# Designing a minibinder for a cytochrome b5 heme-binding domain

Aromatic rings, exposed loop backbone and charged side chains lie side by side at this site, and each asks something different of a binding partner. The problem is to suit them all with a helical binder of 64 residues. The target is a cytochrome b5 heme-binding domain-containing protein from the leotiomyceta fungi. Every structure and binding outcome here is predicted by computation, not measured.

Target sequence: MDYVEQRMAEQAARYTPRTLLPFDGRDGRQVYLAVRGRVFDVSSGRNFYGPGGPYENFAGRDASRGLACGSFDEDMLTKDLDGPLDTLADLGPDELEALQGWEERFSEKYDVVGRLVAVADFDAAAADSKSE

Starting binder: MSEEEIERLYREKIEDVIAFLRKRGGEEDLKAAEFLERIRKEGKLEEYAEAFLLAYHKYMRHRQ

Computed backbone of the complex, before any changes:
């Protein structure tokens, strides 16, 4: 697989909340987090999101609700890693506008390395890949 | 927002943001306040602008 094919495969990579979780910057690992379904490699921001940083709660997690609401409390994080993704359906226009601004800022600074999907959708997509 | 605009906002609001976080007093609030205090001493805003903006967003949203 050449470099271009490898880069495209990496951008098409799929993570569930459970398979995203190990990318928390411990043991030399990259730091990933998700914003509105896109998984970003935020390793260059390790001082913020890595171990000991002020925003380490988001490492390996879906940061969408916290970014939208301006909160880094644990109750902003998905509790059931094997269940559906946080729909954000209860957020208002101001929170969603803030979240969009954060997604744009992350896209300008960090590489996208995949998408966040629910376990159910991951299993369905994996079955489709095998049949092709 | 440009890095120059972020730097100006930081200079104008960093003290208010830190005071806000300390007044709220949550575990994550205090951790962020300590981190921002270190940024102030070390002076490399470009490396830390994101941390400030995250705290500033919390300040603007929750000070009301």
């Amino acid at each position: 697989m050449d470099y271009v094919e490898q880069r495209m495969a990496e951008q098409a990579a799929r993570y569930t909340p459970r398979t995203l979780l190990p990318f928390d910057g411990r043991d030399g690992r990259q730091v990933y987090l998700a914003v509105r379904g896109r998984v970003f490699d935020v390793s260059s921001g390790r001082n913020f999101y890595g171990p000991g940083g002020p925003y380490e709660n988001f490492a390996g997690r879906d940061a969408s609700r916290g970014l939208a609401c301006g909160s880094f409390d644990e109750d902003m994080l998905t509790k059931d890693l094997d269940g559906p993704l946080d729909t954000l359906a209860d957020l208002g226009p101001d929170e969603l506008e803030a979240l969009q601004g954060w997604e744009e800022r992350f896209s300008e600074k960090y590489d996208v390395v995949g998408r966040l999907v629910a376990v159910a959708d991951f299993d369905a997509a994996a079955a489709d890949s095998k049949s092709e | 927002m440009s890095e120059e605009e972020i730097e100006r906002l930081y200079r104008e609001k960093i003290e208010d943001v830190i005071a806000f976080l300390r007044k709220r007093g949550g575990e994550e609030d205090l951790k962020a306040a300590e981190f921002l205090e270190r940024i102030r001493k070390e002076g490399k805003l470009e490396e830390y602008a994101e941390a400030f903006l995250l705290a500033y967003h919390k300040y603007m949203r929750h000070r009301q």

Each step changes the working design, meaning the best binder so far.

## Helix 3 and the aromatic surface

Q: Binder L54, in helix 3, rests against target Y49, Y55, F72 and W102. Would L54E change predicted binding?

A: Yes, it becomes far weaker, and the model cannot place the binder reliably. A carboxylate among these rings would probably give up its water without finding a compensating charge. L54 stays.

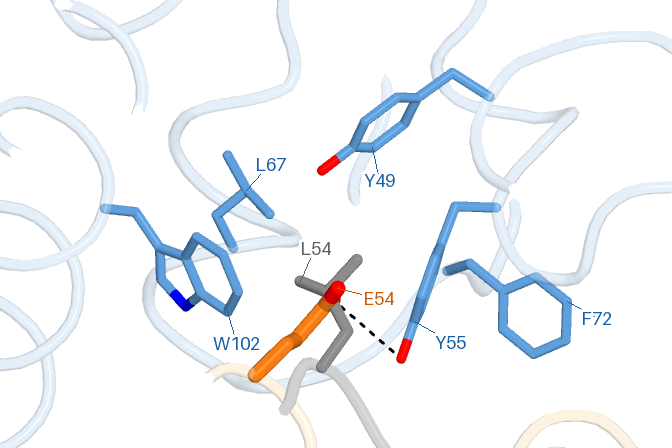
Binder L54E near target Y49, Y55, F72 and W102, with the old side chain gray, the new one orange and target residues blue. Only one of the repeated predictions is pictured each time, with dashes for its possible hydrogen bonds; the text counts only contacts that most of the models share.

Q: Binder E47, also in helix 3, only grazes target F48. Should E47V be considered a predicted downgrade?

A: Yes, a downgrade, with no dependable bound arrangement. So marginal a contact does not explain this, though valine's branched side chain may suit the helix less well. E47 stays.

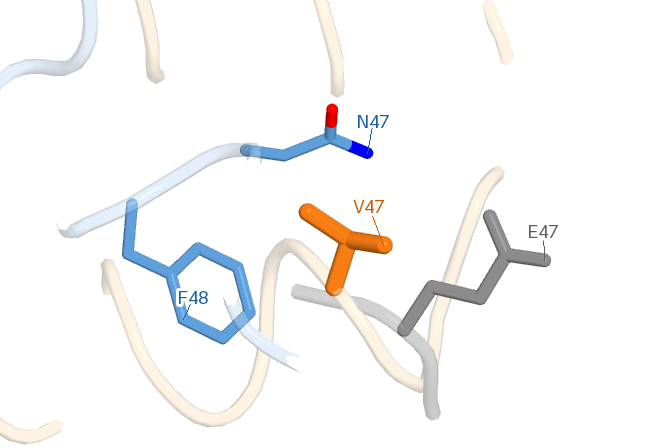
Binder E47V, overlaid on the earlier design's pose, with target N47 and F48.

Q: Binder L53 lies against target R105. Does L53I bring about stronger predicted binding?

A: No, it weakens sharply, and the binder's position becomes uncertain. The two residues are equally large and similarly hydrophobic, so shape is the likely issue: isoleucine branches next to the backbone, where a helix offers little room. L53 stays.

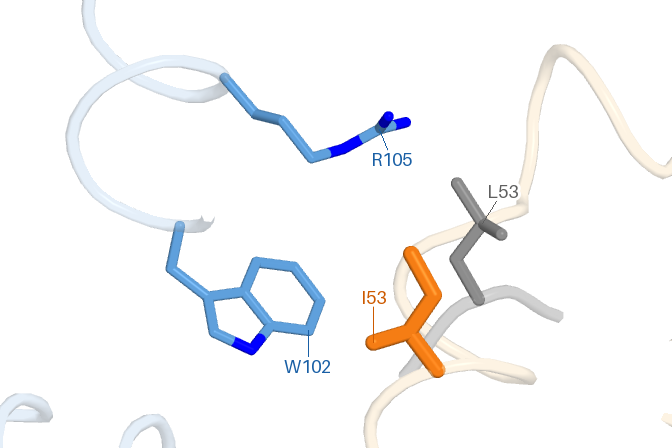
Binder L53I beside target W102 and R105.

Q: Binder E50 contacts target F48, Y49 and Y110, hydrogen-bonds to both tyrosines and forms a salt bridge with target K109. Is the E50Q variant predicted to bind more tightly?

A: No, modelled binding is much weaker, and no reliable complex emerges. Glutamine keeps the shape and can still form hydrogen bonds, which points to the negative charge as the important loss. E50 stays.

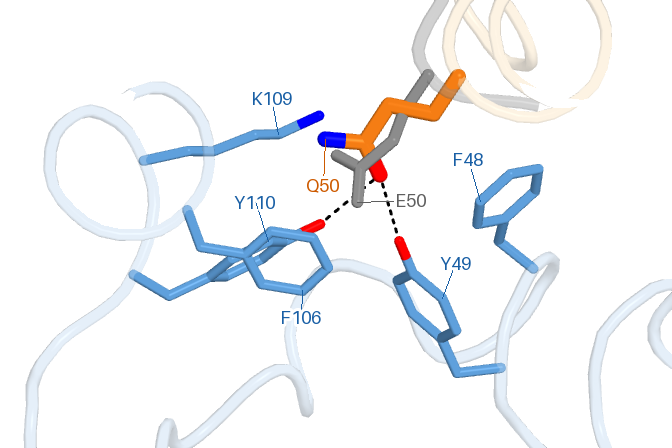
Binder E50Q with target F48, Y49, K109 and Y110.

## Charged contacts on helices 2 and 3

Q: Binder K31, in helix 2, lies on target P54 and forms a salt bridge with target E56. Is K31L likely to make the binder stickier?

A: No, it is predicted to be far less sticky, with no settled placement. Leucine might still cover the proline, but it cannot pair with the glutamate, and that probably accounts for the drop. K31 stays.

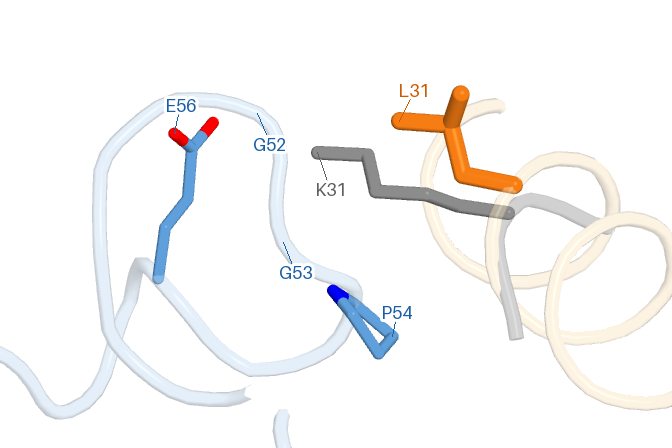
Binder K31L near target P54 and E56.

Q: Binder R61, late in helix 3, touches target C69 and E95, with a hydrogen bond to the former's backbone and a salt bridge to the latter. Would R61Y change predicted binding?

A: No, it is essentially the same. The tyrosine touches both residues and hydrogen-bonds to E95, apparently an adequate replacement. Elsewhere, binder R24 pairs with target D73, binder E28 meets target F72, and binder D29 approaches the like charge of D73. Binder L54 loses target F72, and binder H62 loses its bond to the target's C69 backbone. With no net gain, R61 stays.

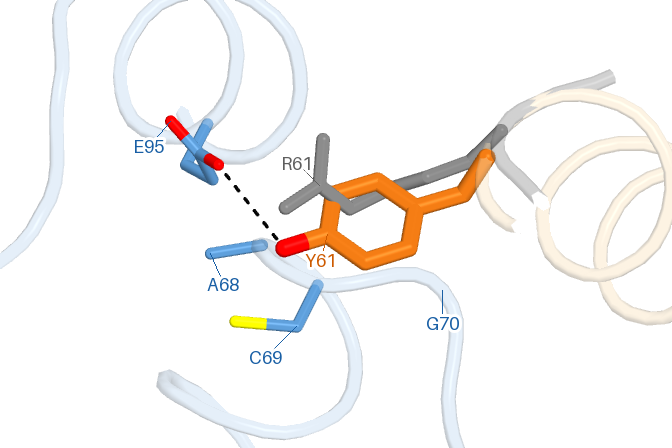
Binder R61Y beside target C69, G70 and E95.

## Around target F48 and Y55

Q: Binder E7, in helix 1, has no lasting contact with the target, while binder L54 sits among its four aromatic neighbors. Should E7L together with L54I be considered a predicted downgrade?

A: Yes, a large one, and the complex is no longer modelled with confidence. Isoleucine may fit the rings poorly, but E7L could also disturb the binder, and the two effects cannot be separated. Neither substitution is kept.

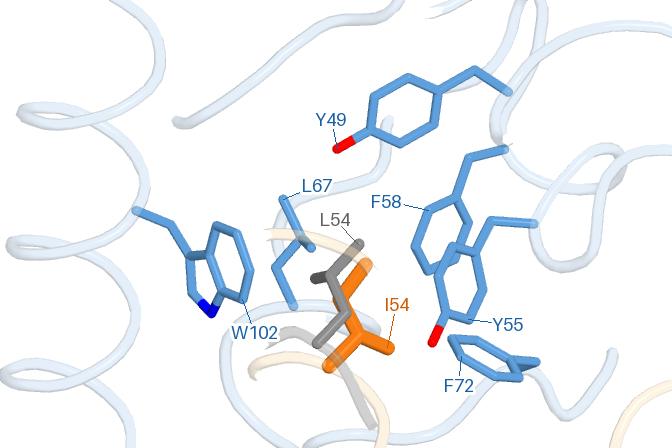
Binder L54I among target Y49, Y55, F72 and W102.

Q: Binder A51 nestles against target F48 and Y55, and its backbone hydrogen-bonds to Y55. Does A51L bring about stronger predicted binding?

A: No, it weakens, and the model finds no convincing placement. Where the backbone comes this close to the target, there is probably too little room for leucine. The substitution is dropped.

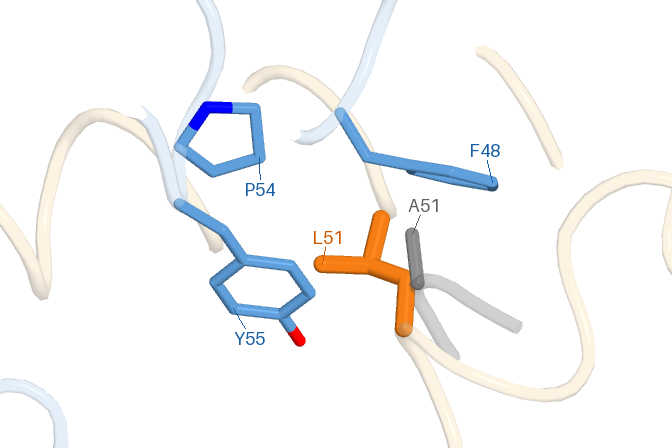
Binder A51L near target F48, P54 and Y55.

Q: Starting again from binder A51, with the same contacts to target F48 and Y55, is the A51P variant predicted to bind more tightly?

A: Yes, modelled binding is tighter. Proline keeps both contacts and the backbone hydrogen bond. Its compact ring may fit where leucine's longer chain does not, and may stiffen the early part of helix 3. Binder R24 and D29 come near target D73, as a salt bridge and a like-charge pair respectively, and binder E28 meets target F72. These shifts also accompany R61Y, so they are a doubtful explanation. A51P joins the working design.

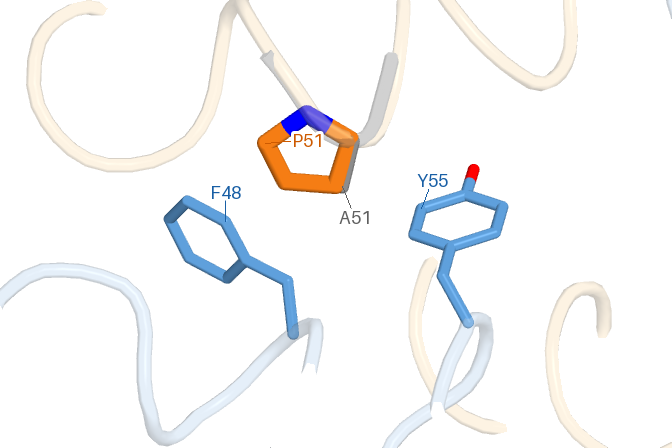
Binder A51P against target F48 and Y55.

Q: Binder F35, in helix 2, covers target F48 and P54. Is F35D likely to make the binder stickier?

A: No, it is predicted to be much less sticky, and its docking becomes unreliable. Aspartate replaces a broad nonpolar face with a small charged group, probably a poor partner for those rings. F35 stays.

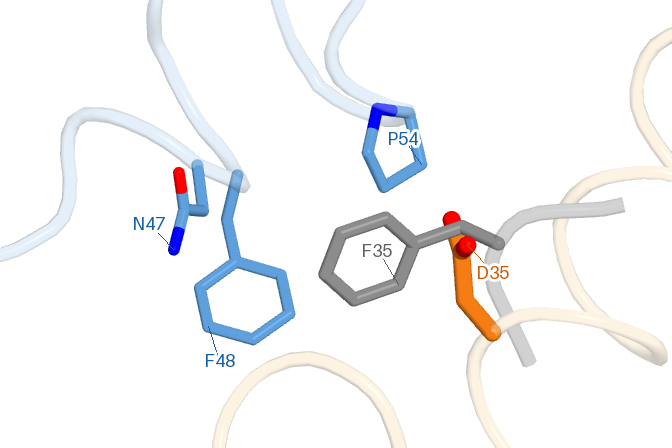
Binder F35D with target N47, F48 and P54.

## The tyrosines and their basic neighbors

Q: In the working design, binder E50 touches target F48, hydrogen-bonds to target Y49 and Y110, and forms salt bridges with both target R105 and K109. Would E50W change predicted binding?

A: Yes, it becomes far weaker, without a trustworthy bound structure. Although the surroundings are aromatic, tryptophan cannot reproduce the carboxylate's polar network, and its bulk may add crowding. The substitution is dropped.

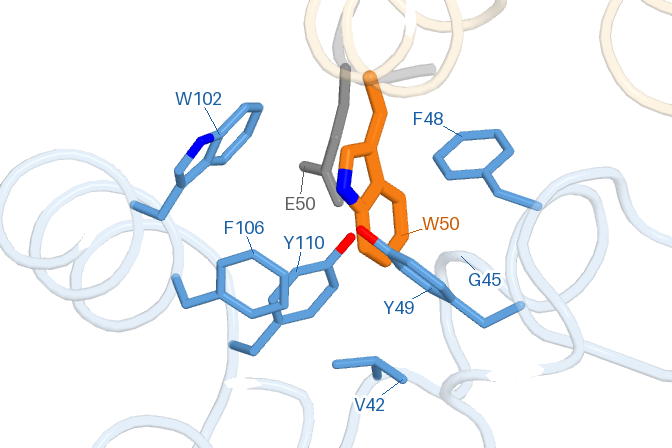
Binder E50W, overlaid on the earlier design's pose, with target F48, Y49, W102 and Y110.

Q: Binder E50 has the same tyrosine and basic partners on the target. Should E50K be considered a predicted downgrade?

A: Yes, a severe one, and the binder's placement is again uncertain. Lysine would bring a positive charge toward target R105 and K109. Glutamine, tryptophan and lysine all lack the carboxylate, which is the simplest explanation for their shared outcome. E50 stays.

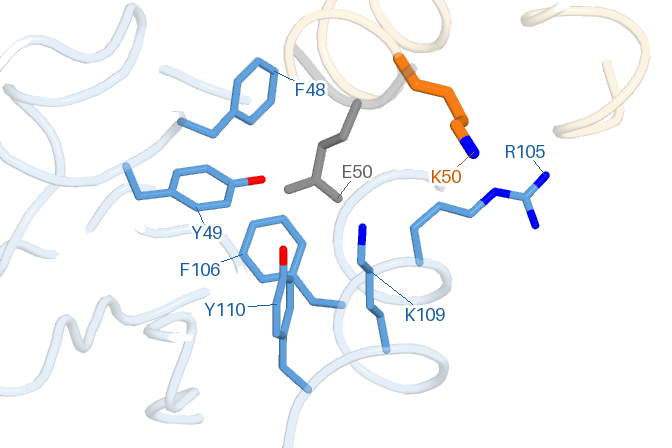
Binder E50K near target Y49, R105, K109 and Y110.

## The middle of helix 3

Q: The backbone of binder A55 hydrogen-bonds to target Y55. Does A55G bring about stronger predicted binding?

A: No, it weakens greatly, leaving no well-defined complex. Glycine has the same backbone groups, so the contact alone does not explain this. Its flexibility may loosen the helix that holds those groups in place. A55 stays.

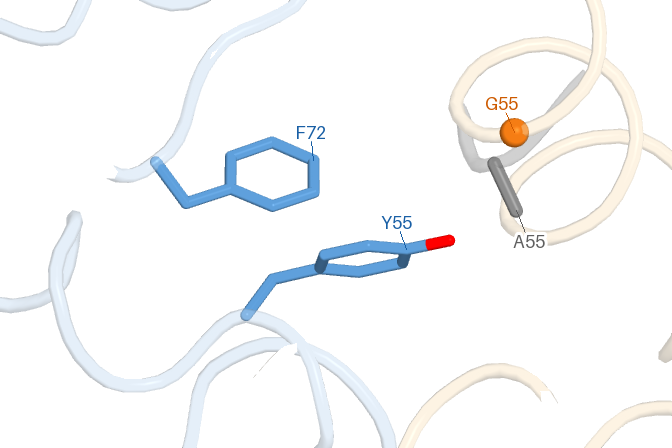
Binder A55G beside target Y55 and F72.

Q: Binder L54 now rests against target Y49, Y55 and W102. Is the L54K variant predicted to bind more tightly?

A: No, modelled binding is far weaker, and no dependable placement is found. Lysine can interact favorably with aromatic rings, but burying its charge here probably costs too much. Together with L54E, this suggests that the pocket rejects charge of either sign. L54 stays.

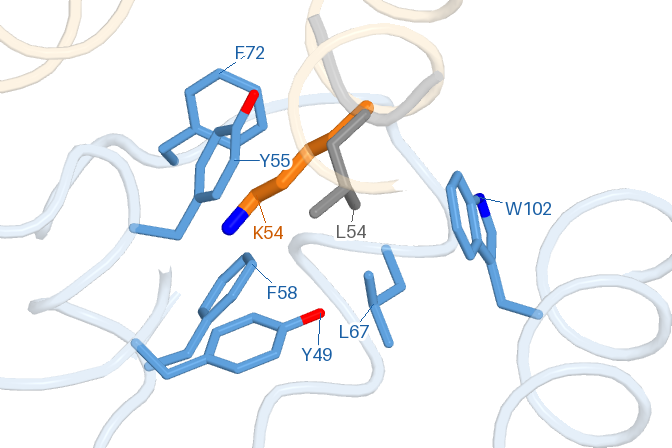
Binder L54K, overlaid on the earlier design's pose, with target Y49, Y55, F72 and W102.

## The loop from target C69 to D73

Q: Binder E28, in helix 2, touches target N57 and F72, hydrogen-bonds to N57 and lies near the like charge of target D73. Is E28N likely to make the binder stickier?

A: Yes, it is predicted to be stickier. The shorter, neutral asparagine keeps only the contact with F72. Relief from repulsion by D73 plausibly outweighs the lost hydrogen bond. E28N joins the working design.

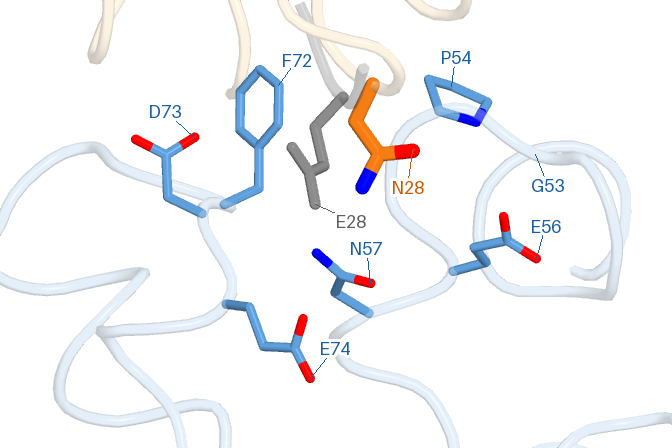
Binder E28N near target N57, F72 and D73.

Q: Binder E27, in helix 2, has no persistent target contact, while binder H62, at the end of helix 3, hydrogen-bonds to the backbone of target C69 and G70. Would E27K together with H62Y change predicted binding?

A: Yes, it becomes stronger. K27 also makes no lasting contact, and Y62 keeps only the bond to C69. Binder R61 regains its packing and backbone hydrogen bond with target C69. Tyrosine may help seat the helix end, or lysine may ease the local negative charge, but neither can be credited alone. Both are kept.

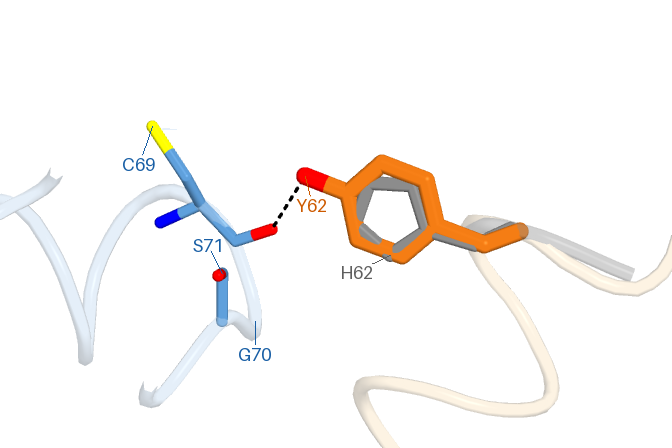
Binder H62Y beside target C69, G70 and S71.

## What this target wants from a binder

The best design carries E27K, E28N, A51P and H62Y. It is predicted to bind far better than the starting design, with a confidently modelled interface.

Final binder: MSEEEIERLYREKIEDVIAFLRKRGGKNDLKAAEFLERIRKEGKLEEYAEPFLLAYHKYMRYRQ

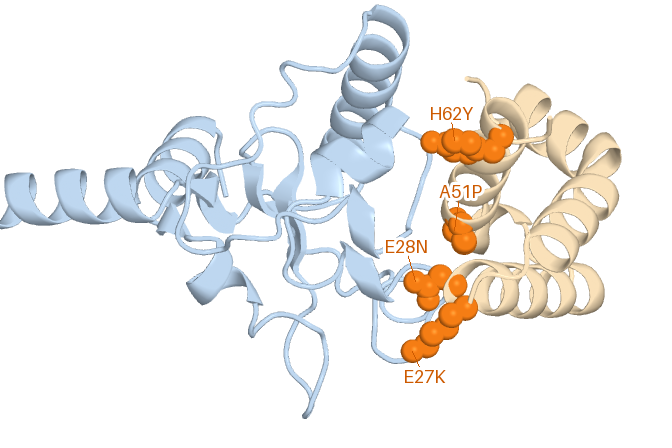
The whole final complex, with the target pale blue, the binder pale orange and side chains that differ from the start as orange spheres.

The predictions favor a closely fitted nonpolar center. Binder L54 lies against target Y49, Y55 and W102, binder L53 against target W102, and binder F35 over target F48 and P54. Compact, helix-compatible residues suit the close approach to target Y55: proline at binder position 51 and alanine at 55.

Around that center, they favor matched charges. Binder E50 supplies a carboxylate for target Y49, Y110 and K109, and binder K31 a positive charge for target E56. Binder position 28 does better with neutral asparagine near target D73. Binder position 61 accepts arginine or tyrosine, each able to touch target C69 and make a polar contact with target E95. Binder K27 and Y62 are supported only as a pair.

The predictions argue against charge at binder position 54, aspartate at 35, leucine's bulk at 51, glycine at 55, and removal of the charges at 31 and 50. They also disfavor side chains that branch next to the backbone at binder positions 47 and 53, even when the substitution looks mild.